# Fitting a helical minibinder to a peptidase C39 domain

The target is a peptidase C39 domain-containing protein from Candidatus Niyogibacteria, and its binding site poses a mixed chemical problem. Arginines and lysines lie beside aromatic rings and a few acidic groups, so a binder has to cover nonpolar surface while finding partners for nearby charges. All structures here are computed, and every change in binding is a prediction that no measurement has confirmed.

Target sequence: MVPREAKTGFDSQHPDMKKLKIPYYRQETDYFCGPAALKMALEFFGKKVSQKKLAGLLKTNEKRGTLRRDMIKTARGFGLSARGFFGKNLDEVKKFLNTGNIAIVIFVEPSSEEDHYSVLAGVGRGCVVLNDPLSGKNFEIKEKDFIARWNKWNRWFMVIGRRAL

Starting binder sequence: DEWLLARVREAKANVKDALKEFKAKGLGKKIAQAEKLLGKVEALEAKIKAGGLTKAQRAEYKEEIRNHKVTLDQIETSPD

Here is the predicted structure of the unmutated complex.
């Protein structure tokens, strides 16, 4: 078992690892991973909103959770740019992160083995770091394991930013 | 399998909702893609409804339902 490492604003142990400082919120119910992930992304851009209000806007449902199209529409409703992508590699996603954007992914989450929204906080040193609505702030997962789980959704992610995507 | 049947029926409903939207917008390519997907989802629903599924079949069909959800999102995300 590989020890989990804490993420800092600057990290001398991982000098090539880029990590974003993203506000953290645990999902309030077991089907609120979409609302929680979006709340974290919106608050990064200064848009404060509760998970309960987001669940209403997202039409979040206990049976189906939160649809990708509703995640994108709702982010745009807050005056931000948002766009979904498939099939890009982690280096391509990092380019979005390096230019002031937030990425939300779907992957098969290791503890629940369910399809799950998570906020990408960093990539490097053979690891992916997530602000995960279930697993916690700065949850670390080995890059190869993340990619295998992300591949189940054909590497879907959405990008949220202030500028056109 | 009640759970599996519920999952495929959710997928079917989502494809039907998307198809209605594509028709309202006159998106011919997406209409064709969604109609093809609907046929696949309906065929899967029929297999699940018939019952008698092995453990391996249940796992396979769960994965197939995920793949149909991904396909729908790819159709929705693609250029008009």
């Amino acid at each position: 078992m590989v020890p989990r490492e804490a993420k800092t604003g600057f990290d001398s142990q991982h000098p090539d690892m880029k990590k974003l400082k993203i506000p953290y919120y645990r999902q309030e119910t077991d089907y609120f991973c979409g609302p929680a992930a979006l709340k974290m992304a919106l608050e990064f851009f200064g848009k404060k909103v509760s998970q309960k209000k987001l669940a209403g806007l997202l039409k979040t449902n206990e049976k189906r959770g939160t649809l990708r199209r509703d995640m994108i529409k709702t982010a745009r409703g807050f005056g931000l740019s948002a766009r979904g992508f498939f099939g890009k590699n982690l280096d391509e996603v990092k380019k979005f992160l390096n230019t002031g954007n937030i990425a939300i992914v779907i992957f098969v989450e290791p503890s629940s083995e369910e399809d799950h929204y998570s906020v990408l906080a960093g990539v490097g040193r053979g690891c992916v770091v997530l602000n995960d609505p279930l697993s916690g702030k700065n949850f670390e997962i080995k890059e190869k394991d993340f990619i295998a789980r992300w591949n189940k959704w054909n590497r879907w992610f959405m990008v949220i930013g202030r500028r056109a995507l | 399998d009640e759970w599996l049947l519920a999952r495929v029926r959710e997928a079917k409903a989502n494809v039907k909702d998307a198809l209605k939207e594509f028709k309202a917008k006159g998106l011919g390519k997406k209409i064709a893609q969604a109609e093809k997907l609907l046929g696949k989802v309906e065929a899967l629903e029929a297999k699940i409804k018939a019952g008698g599924l092995t453990k391996a079949q249940r796992a396979e069909y769960k994965e197939e339902i995920r793949n149909h959800k991904v396909t729908l999102d790819q159709i929705e995300t693609s250029p008009d």

The 80-residue binder initially engages the target through helix 3. Binder residues E63, R66, D73 and E76 form salt bridges with target residues K152, D115, R68 and R69, respectively. Between them, the binder's K69 and V70 rest on target W153, and its Q74 rests on target F86. Each variant is compared with the baseline, the best design up to that point.

## Q74N

In the event of Q74N, predicted affinity falls sharply. The binder's Q74, on helix 3, lies against the ring of target F86, whereas the variant has no reliably modelled binding mode. Asparagine keeps the amide but is one methylene shorter, so the likely problem is reach.

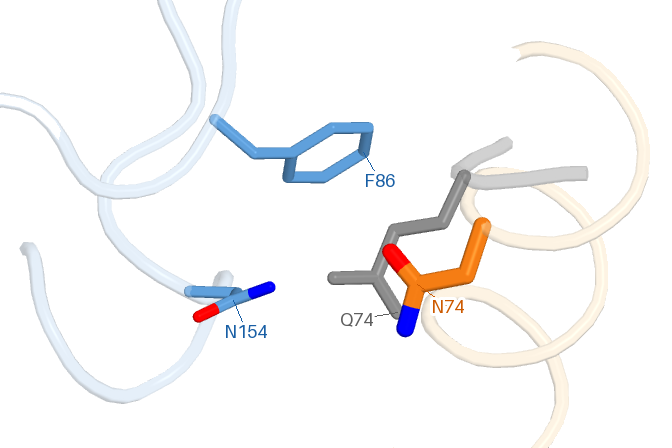
Q74N is shown near target F86 and N154, with the old side chain gray, the new one orange and target residues blue. In every panel, a dashed line is a polar contact in that particular model; the text goes by what most predictions agree on, which may be fewer bonds.

## N14L

With N14L, the binder is expected to bind about as tightly as before. On helix 1, N14 only grazes target R64 and L67. Leucine settles against L67, a natural nonpolar pairing, but the binder's D73 loses its packing against target R68. The gain and loss may cancel, and the baseline keeps N14.

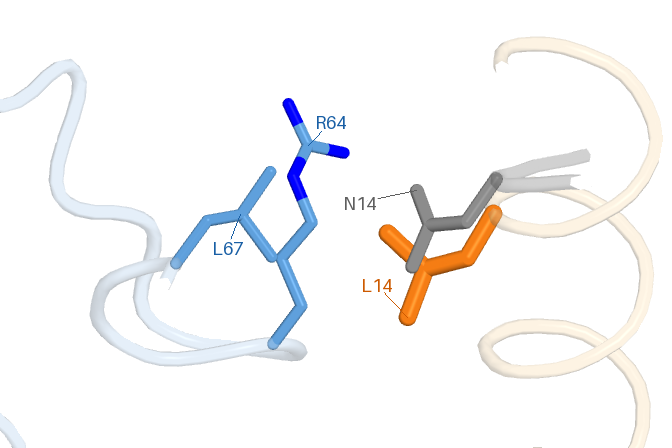
N14L is shown with target R64 and L67.

## R7W

The R7W mutant looks like a step backward in the prediction. R7, also on helix 1, has no persistent partner on the target, yet with tryptophan the complex cannot be placed with confidence. The contacts do not explain this, although a bulky ring may be a poor match for the charged neighborhood of target K63 and E114.

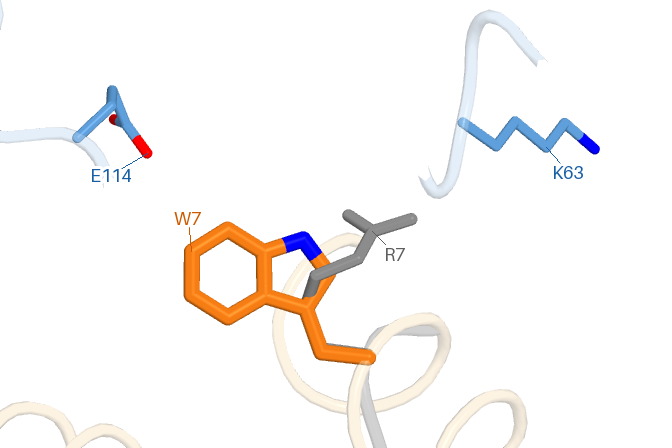
R7W is overlaid on the baseline pose beside target K63 and E114.

## R66Q

R66Q will probably weaken binding greatly. R66 on helix 3 does two jobs: it forms a salt bridge with target D115 and lies against target K152 and W153. No dependable pose emerges with glutamine, which is neutral and shorter and plausibly does neither job well.

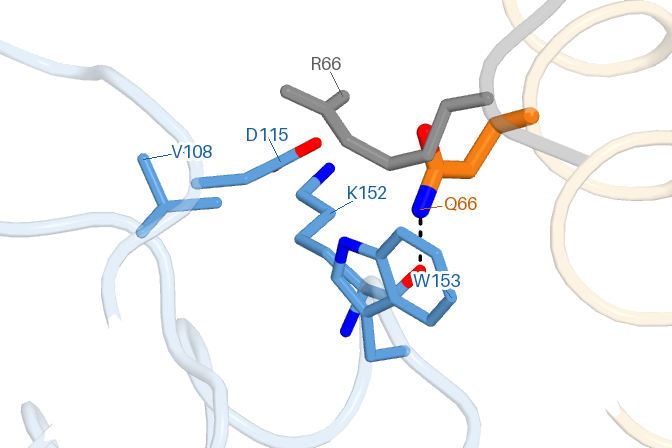
R66Q is shown among target V108, D115, K152 and W153.

## D73N

With D73N, the binder is expected to bind far less tightly. D73 on helix 3 touches target R68, F86 and W153 and pairs its charge with R68. The variant's placement on the target is uncertain. Because asparagine is almost the same size as aspartate, the result suggests that the carboxylate itself matters.

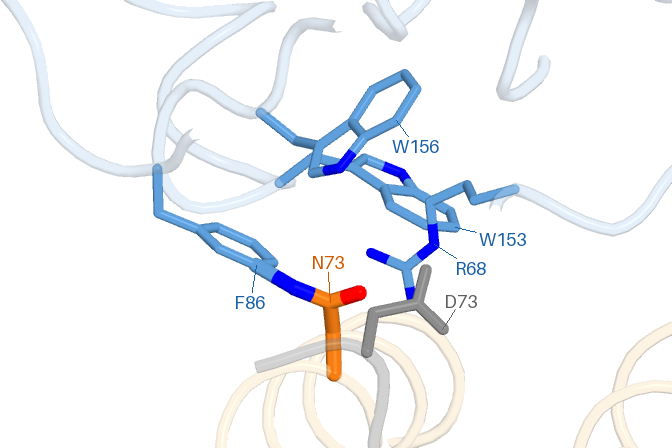
D73N is shown with target R68, F86, W153 and W156.

## R66K

The R66K mutant is predicted to be a large step backward, and it yields no trustworthy pose. Lysine preserves the positive charge that faces target D115, so charge alone seems insufficient. Arginine's flat guanidinium group reaches farther, can donate hydrogen bonds in several directions, and offers a broader surface to neighbors such as target W153.

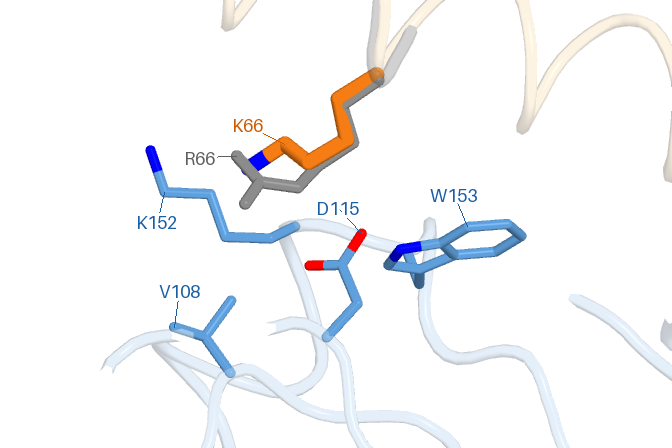
R66K is overlaid on the baseline pose among target V108, D115, K152 and W153.

## R66N

In the event of R66N, affinity will probably drop steeply. The model again finds no convincing complex. Asparagine has neither the charge to pair with target D115 nor the length to cover K152 and W153 as arginine does. Together, the substitutions at this position suggest a need for arginine's combination of charge, reach and shape.

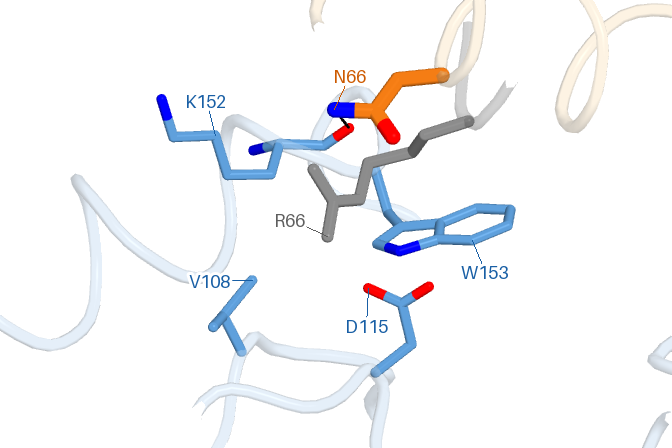
R66N is shown with target V108, D115, K152 and W153.

## V70D

With V70D, much weaker binding is expected. V70 on helix 3 sits against target W153 and N154, and the aspartate variant has no well-defined pose. Pressing a carboxylate onto an aromatic ring strips it of water and offers little in return, a likely source of the penalty.

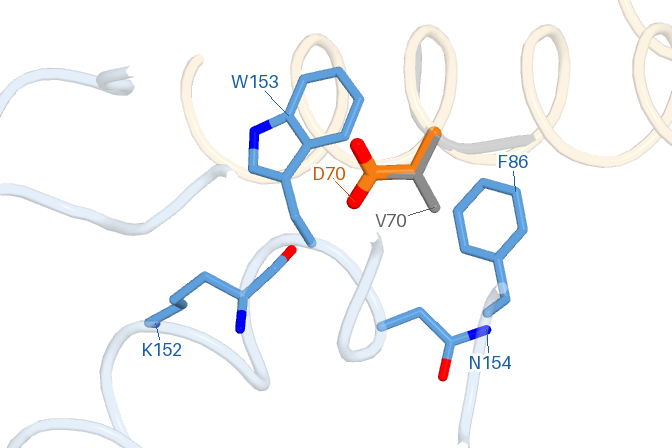
V70D is overlaid on the baseline pose near target F86, K152, W153 and N154.

## V70T

The V70T mutant also looks far worse in the prediction, with no reliable binding mode. Threonine keeps valine's branched shape and exchanges just one methyl for a hydroxyl. Since even this neutral replacement fares badly, the contact with target W153 appears to need a nonpolar side chain.

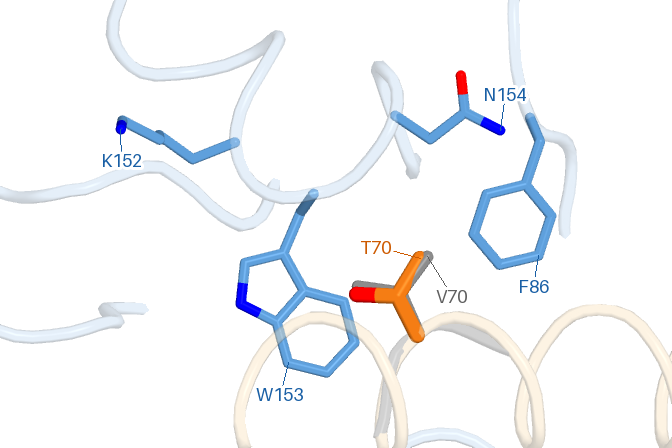
V70T is overlaid on the baseline pose beside target F86, K152, W153 and N154.

## E76Q

Under E76Q, affinity will probably stay about where it is. E76 on helix 3 lies along target R69 and forms a salt bridge with it, while glutamine only brushes that residue. Elsewhere, binder N14 gains a hydrogen bond to target R64, and binder K69 gains a salt bridge with target D115. These may offset the loss. The baseline is still the starting design.

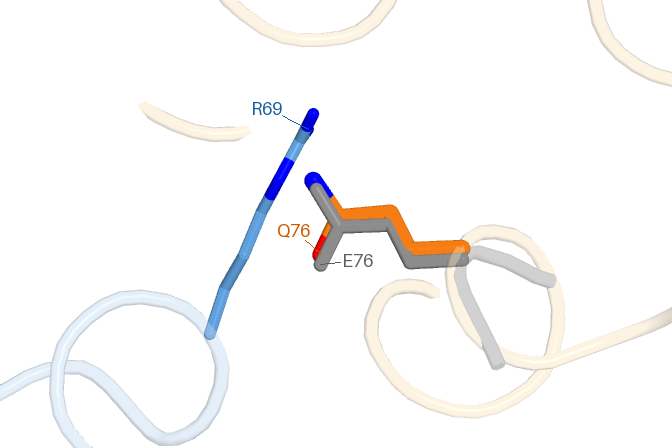
E76Q is shown beside target R69.

## E76D

With E76D, the binder is expected to bind more tightly. Aspartate retains both the packing and the salt bridge with target R69, and binder D73 gains a hydrogen bond to target W153. The shorter acid may let helix 3 seat more favorably while preserving the charge pair. E76D enters the baseline.

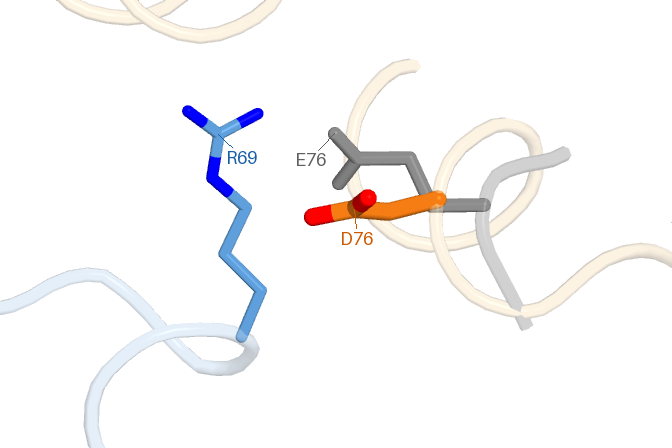
E76D is shown beside target R69.

## N14T

The N14T mutant looks like an improvement in predicted binding. In the current baseline, N14 already rests on target L67, and threonine keeps that contact. The new interaction lies farther along helix 1, where binder R7 forms a salt bridge with target E114. Leucine also reached L67 without a benefit, albeit in the starting design, so the gain may come from a subtle repositioning of the helix. N14T is carried forward with E76D.

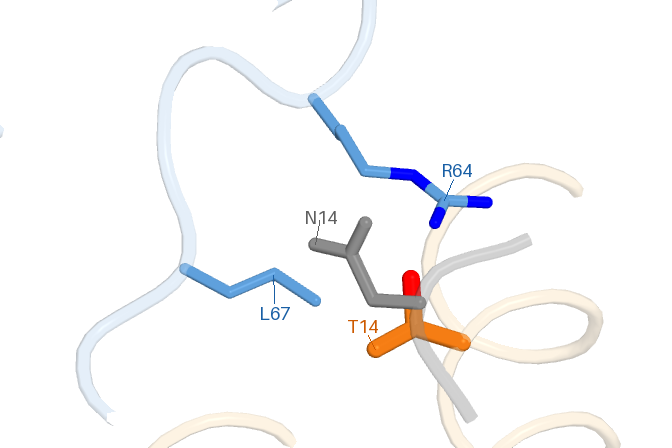
N14T is shown with target R64 and L67.

## D73F

In the event of D73F, a large fall in affinity is predicted. D73 now combines packing on target R68 and F86, a salt bridge with R68 and a hydrogen bond to W153. The variant has no credible pose. Phenylalanine might seem suited to these aromatic neighbors, but it can make neither polar interaction and may crowd the site. As with D73N, the evidence points to the carboxylate.

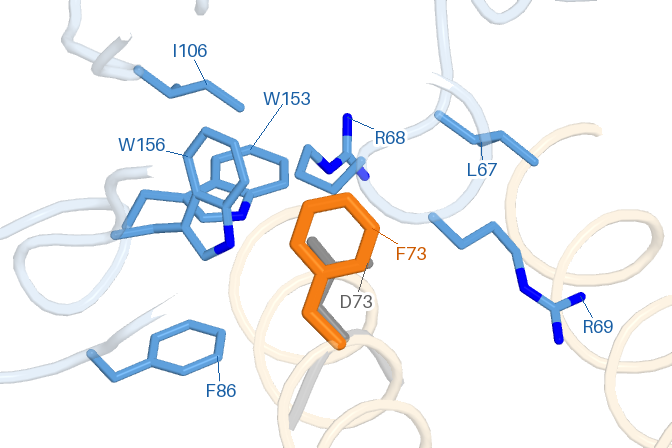
D73F is overlaid on the baseline pose, surrounded by target residues including R68, F86, W153 and W156.

## R7Q

With R7Q, the binder is expected to bind roughly as tightly as the baseline. The salt bridge with target E114 gives way to a hydrogen bond with the backbone of target K63, and binder D17 loses its salt bridge with target R64. Considered alongside R7W, this suggests that the position accepts flexible polar side chains more readily than a large ring. R7 is retained.

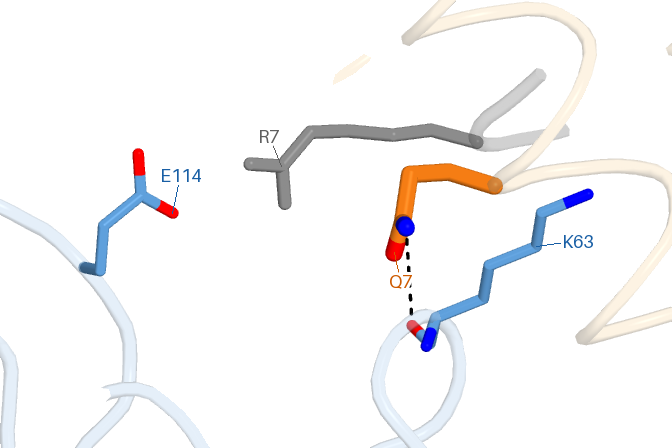
R7Q is shown with target K63 and E114.

## T77Q

The T77Q mutant looks like a step forward in computed affinity. T77 on helix 3 makes only glancing contact with target G84 and F86. Glutamine extends far enough to lie against target I72 and F86 and to form a hydrogen bond with W156. Its methylenes can cover nonpolar surface while its amide finds a polar partner, which probably accounts for the gain. T77Q joins the baseline.

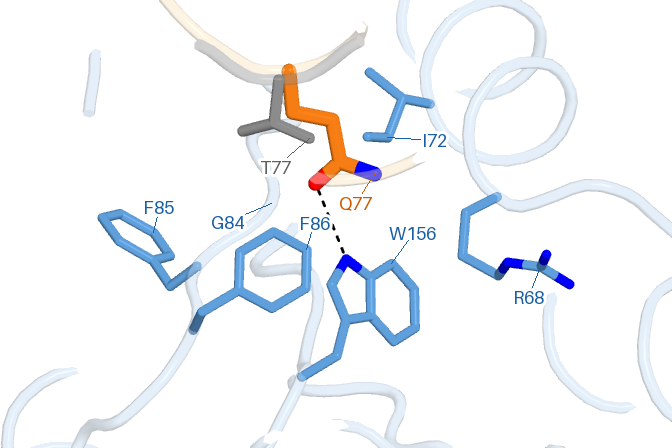
T77Q is shown among target R68, I72, G84, F85, F86 and W156.

## The final design

The best design combines N14T, E76D and T77Q. It is predicted to bind far better than the starting design, and its interface is modelled with confidence.

Final binder sequence: DEWLLARVREAKATVKDALKEFKAKGLGKKIAQAEKLLGKVEALEAKIKAGGLTKAQRAEYKEEIRNHKVTLDQIDQSPD

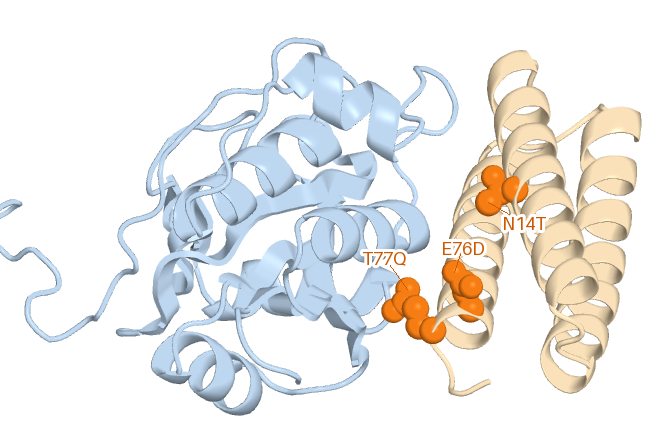
The final complex is shown with the target pale blue, the binder pale orange and the side chains that differ from the start as orange spheres.

## What this target wants from a binder

The predictions favor an interface carried by helix 3. Binder position 66 calls for arginine against target D115 and W153, and position 70 for a nonpolar side chain such as valine on W153. Position 73 favors aspartate, paired with target R68 and hydrogen-bonded to W153. Glutamine supplies the reach to target F86 at positions 74 and 77, with the latter also engaging I72 and W156. At position 76, aspartate is preferred opposite target R69, although a neutral amide is tolerated.

Helix 1 appears more adaptable. The models favor threonine at position 14 beside target L67 and a flexible polar residue at position 7. Binder E10 and D17 pair with target R64, and binder E21 with target R69 and K73, but these positions remain untested, as do binder E63 and K69 on helix 3.

The predictions argue against replacing R66 or D73, adding polarity at position 70, shortening Q74, or placing tryptophan at position 7. In the core of this interface, even substitutions that look conservative are expected to cost a great deal of affinity.